Side-chain replacements in a minibinder for a GNAT acetyltransferase

The target is a GNAT family N-acetyltransferase from Latilactobacillus.

Target sequence: MFIETANLTDIGALTTLYQALTTEMHAFQPTNYQEKSSPDFFTWKMMVEDKRQTVYITRNQDQITSFCHVTTAQTSPSNLFISHQFAYVTALYVHPDYRRQGLATVLLVQARTWQSKKQLAFLELTVLGNNQSALQLYQKLGFVTQNQTLRQI

Starting binder: SPAQEAMLRAFAQQVLAILDDHPDFKDEPVEAIVNYIKFRFQARYGLRAFLLSDEEMRREIRKYIRRMKQ

All structures and binding outcomes here are computed predictions, not laboratory measurements.

Problem: Binder D21 forms a salt bridge with target R52, Y36 contacts target F42, T43, M46 and Q53, and R44 meets target F86, Y88 and E124. Can D21A+Y36W+R44M be regarded as beneficial for engaging the target?

Solution: No, it is predicted to be highly detrimental, and the candidate cannot be placed reliably. Lost charge pairs or the bulkier tryptophan could be responsible.

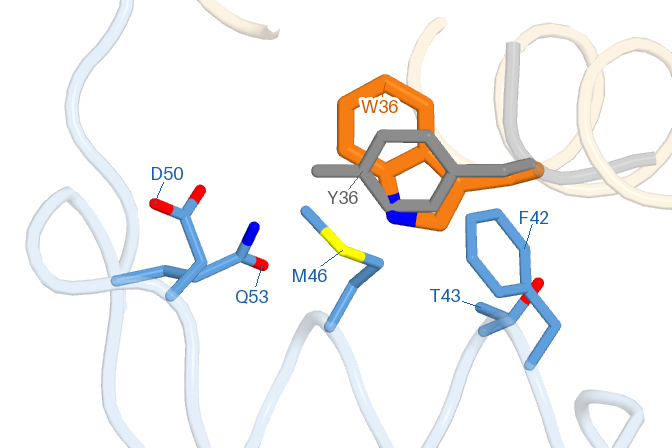
Y36W, with the old side chain gray, the new one orange, and target F42, T43, M46 and Q53 blue. The close-ups each come from a single predicted structure, whose polar contacts are dashed; some don't hold up in repeat predictions, and the text doesn't count them.

Problem: Binder L47 rests against target loop residues N32 and Y33. Does L47P make the association less stable?

Solution: No, predicted stability is about the same. Proline makes no lasting target contact, suggesting that leucine contributes little here. The starting binder remains the working design.

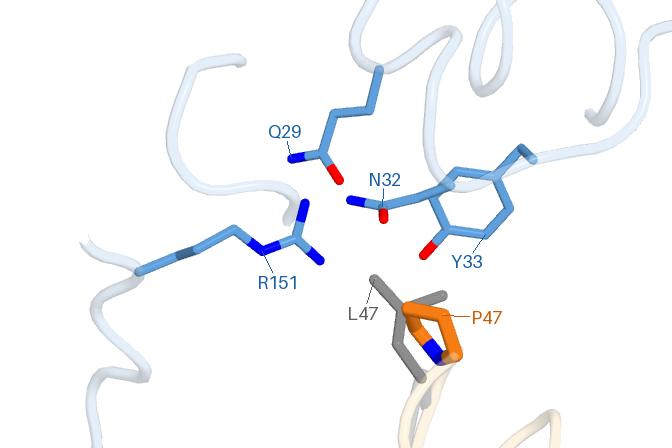
L47P beside target N32 and Y33.

Problem: Binder Q14 touches target S76 and P77, D21 pairs with target R52, and loop residue P29 has no regular partner. Would Q14I+D21A+P29E improve, impair or maintain binding?

Solution: It is expected to impair binding severely. No trustworthy pose emerges, so lost polar contacts cannot be separated from a possibly looser binder loop.

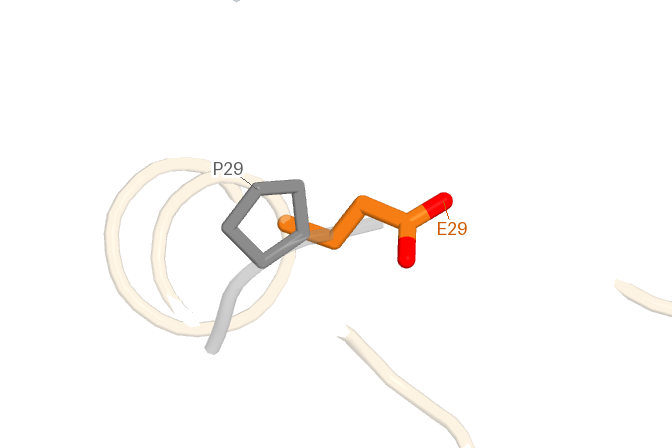
P29E laid onto the earlier pose, with no target residue near enough to draw.

Problem: Binder F39, in helix 3, sits among target P39, T43, M47 and H69. Suppose F39N were present: would this be a poorer binder?

Solution: Yes, a far poorer one in the prediction, with no dependable placement. A small polar amide probably cannot fill the largely nonpolar space the ring occupies.

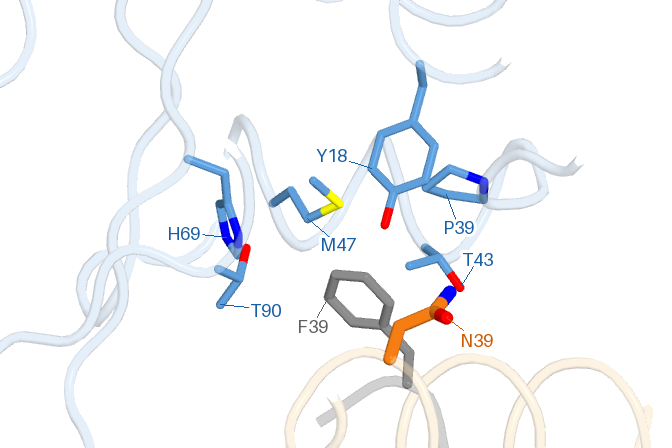
F39N among target P39, T43, M47 and H69.

Problem: Binder F25 leans on target F42 and M46, E28 also touches F42, and N35 hydrogen-bonds to target D40. Is F25M+E28W+N35K neutral for binding?

Solution: Yes, it is modelled as neutral and is not kept. M25 retains target M46, W28 covers F42 and M46, and K35 only grazes target D40 and T43. The new ring may compensate for the lost one.

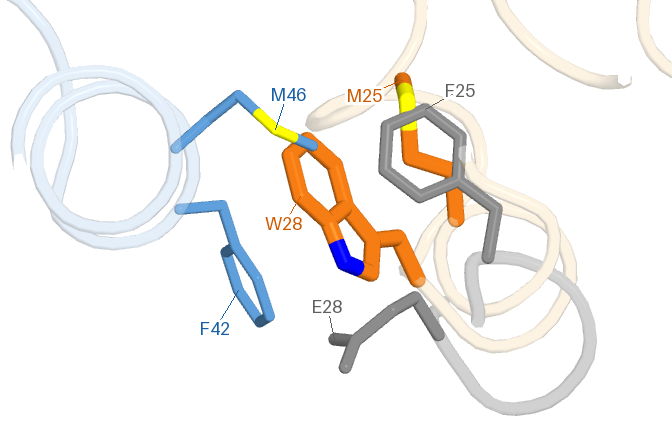
F25M+E28W against target F42 and M46.

Problem: Binder H22 brushes target M46 and D50, E28 touches target F42, and Y36 lies on the same target helix while hydrogen-bonding to Q53. Can H22R+E28D+Y36N be considered beneficial?

Solution: No, predicted binding is much worse, and the pose is uncertain. Losing the tyrosine ring is a plausible cause, though the other replacements may contribute.

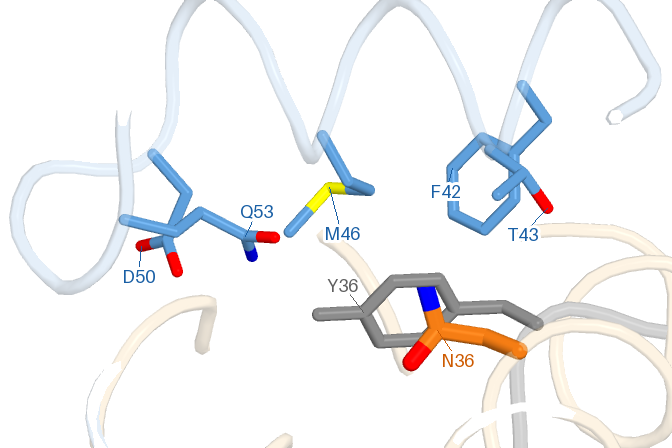
Y36N laid onto the earlier pose, near target F42, T43, M46 and Q53.

Problem: Binder N35, in helix 3, hydrogen-bonds to target D40. Does N35F destabilize the association?

Solution: Yes, the modelled association is far less stable, with no convincing pose. Lysine was tolerated here alongside other replacements, so a bulky ring beside an acid may matter more than the missing bond.

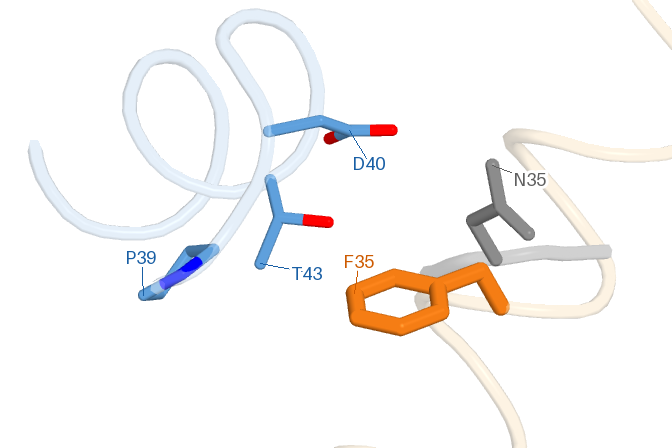
N35F near target P39, D40 and T43.

Problem: Binder F39 nestles against target P39, T43, M47 and H69. Is F39I likely to improve, impair or maintain binding?

Solution: It is predicted to impair binding greatly, leaving the placement unresolved. With asparagine and isoleucine both faring badly, the site seems to need phenylalanine's size and shape, beyond mere hydrophobicity.

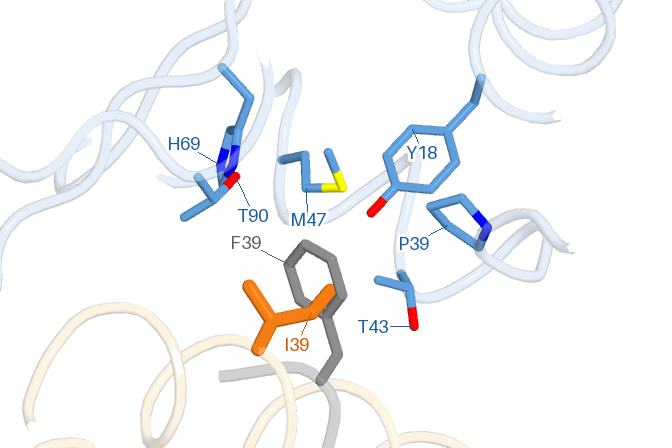
F39I among target Y18, P39, T43, M47 and H69.

Problem: Binder Q14, in helix 1, lies against target S76 and P77 and hydrogen-bonds to the serine. With Q14E, would the binder be poorer?

Solution: No, it is predicted to be better, and this candidate becomes the working design. E14 keeps only the contact with target P77, so its contacts do not explain the gain.

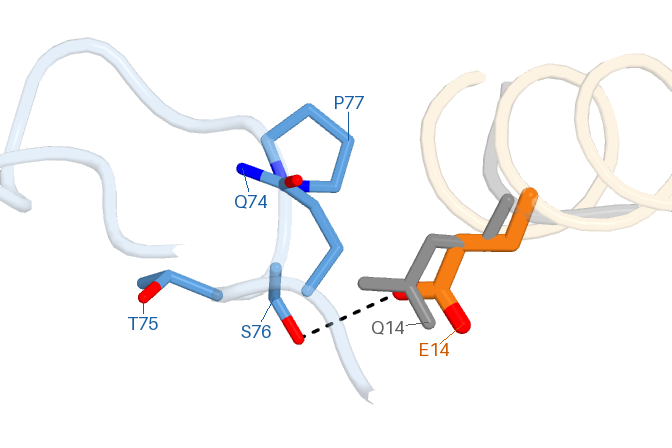
Q14E beside target S76 and P77.

Problem: Binder loop residue H22 now rests on target M46. Is H22M neutral as far as binding goes?

Solution: No, it is computed to be detrimental. M22 reaches target F42 and M46, but binder F25 loses both, and binder Y45 loses a hydrogen bond to target S76. Methionine may be displacing a better-suited neighbor.

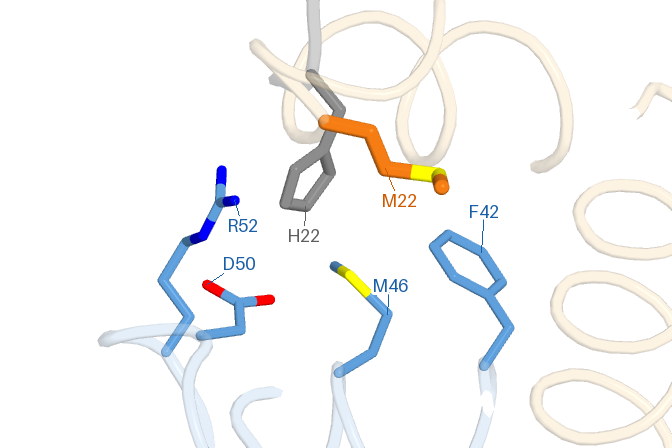
H22M near target F42, M46 and D50.

Problem: Binder E14 touches target P77, R44 lies on target A73 and F86, and L47 meets target N32 and Y33. Can E14D+R44I+L47V be regarded as beneficial?

Solution: No, predicted binding worsens. D14 and V47 lack steady contacts, I44 sits on target T71 and A73, and binder D21 approaches the similarly charged target D50. Shorter side chains may lack the reach, though none is isolated here.

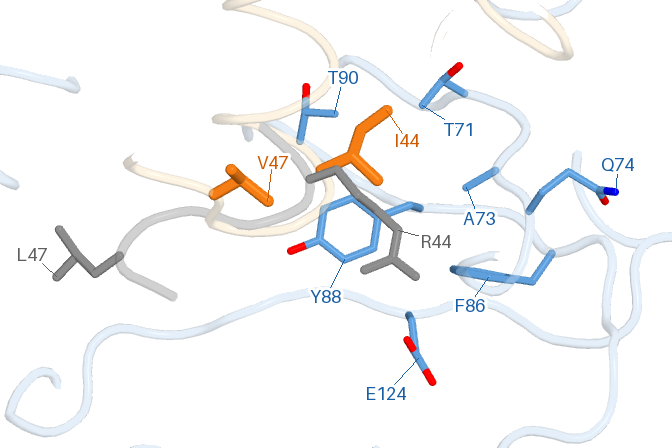
R44I+L47V, with target T71, A73, F86 and Y88.

Problem: Binder D21 pairs with target R52, L47 contacts target N32 and Y33, and M68 has no consistent partner. Does D21A+L47P+M68F make the association less stable?

Solution: No, computed stability hardly changes, and the working design stays. A21 only skims target R52, P47 keeps leucine's partners this time, and F68 gains none. The salt bridge appears dispensable in this setting.

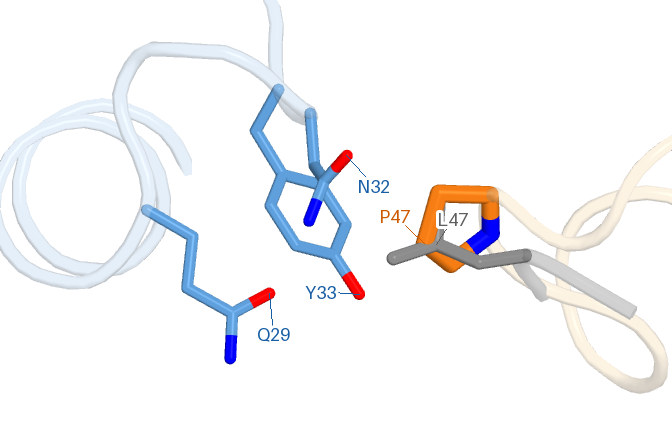
L47P next to target N32 and Y33.

Problem: Binder I33, in helix 3, makes only glancing contact with target F42. Would I33S improve, impair or maintain binding?

Solution: It is expected to impair binding sharply, and no reliable pose results. So light a contact hardly explains that; isoleucine may instead support the binder's own fold.

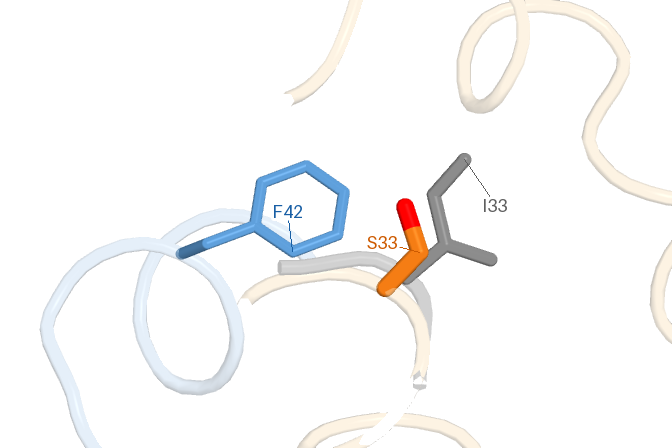
I33S near target F42.

Problem: Binder E14 touches target P77, Y36 hydrogen-bonds to target Q53 while covering F42, T43 and M46, and R40 grazes target T71 and T72. Suppose E14V+Y36F+R40L were present: would the binder be poorer?

Solution: No, it is modelled as about equally good, and is not adopted. V14 and F36 keep the same neighbors, while L40 brushes target Q53 and T71. At position 36, the ring seems to matter more than the hydroxyl.

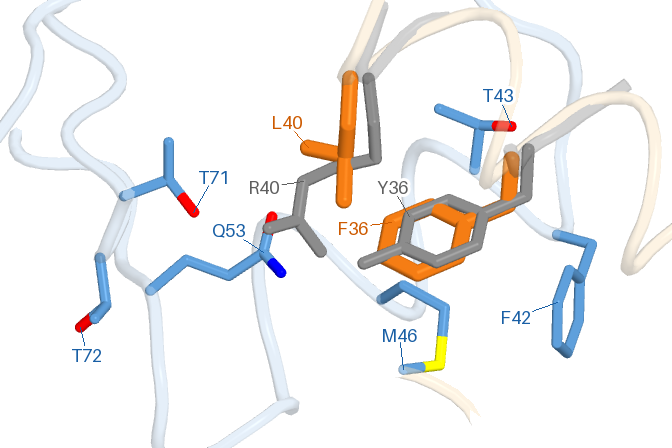
Y36F+R40L with target F42, M46, Q53 and T71.

Problem: Binder F50, in helix 4, has no persistent target contact. Is F50R a neutral change?

Solution: No, it is predicted to be highly beneficial, and joins the working design. R50 lies near target R151, also positive, so the contacts offer no explanation. A polar side chain may simply suit this spot better.

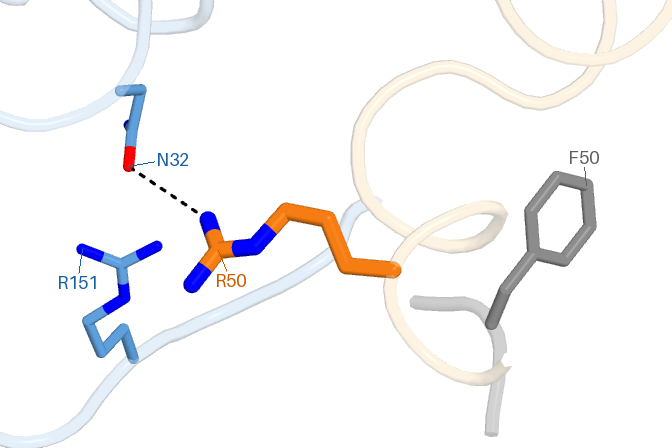
F50R near target N32 and R151, with the old binder laid onto the new pose.

Problem: Binder A10 skims target S76, A17 has no regular partner, and R40 hydrogen-bonds to the backbone of target T72. Can A10E+A17R+R40M be counted as beneficial?

Solution: Yes, predicted binding improves, and all three are kept. Binder E10 and Q13 hydrogen-bond to target S76, R17 rests on target Q74, and M40 lies against target H69 and T71. Together these may outweigh R17's closeness to positive target R52 and binder N35's lost bond to target D40.

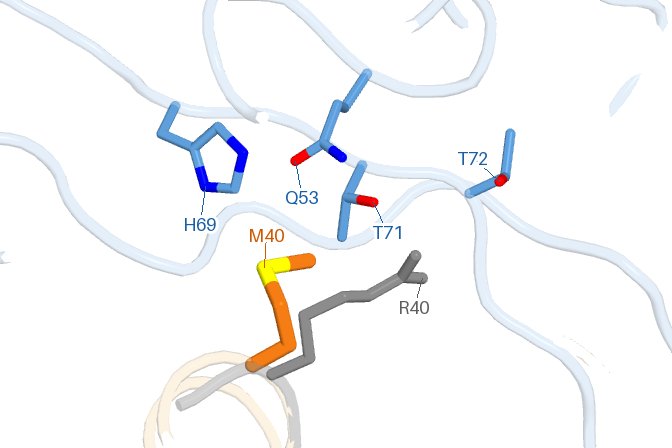
R40M beside target H69, T71 and T72.

The best design overall carries A10E+Q14E+A17R+R40M+F50R. It is predicted to bind far better than the start, with a confidently modelled interface.

Final sequence: SPAQEAMLREFAQEVLRILDDHPDFKDEPVEAIVNYIKFMFQARYGLRARLLSDEEMRREIRKYIRRMKQ

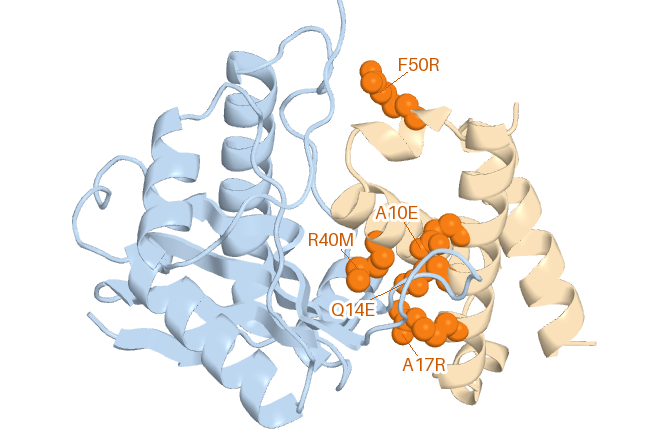
The final complex, with the target pale blue, the binder pale orange, and side chains that differ from the start as orange spheres.

The predictions favor an aromatic core against the target helix bearing F42, T43, M46 and M47: phenylalanine at binder position 39, tyrosine or phenylalanine at 36, and F25 alongside, with isoleucine retained at 33. Around that core, they favor glutamate over glutamine at 14, arginine at 50 (which hydrogen-bonds to target N32 in the final model), and E10, R17 and M40 as a group. Binder R44, lying against the target's strands, seems worth keeping, although it is never replaced alone.

They disfavor smaller side chains at binder position 39, serine at 33, phenylalanine at 35 and methionine at 22, while positions 21 and 47 appear more forgiving.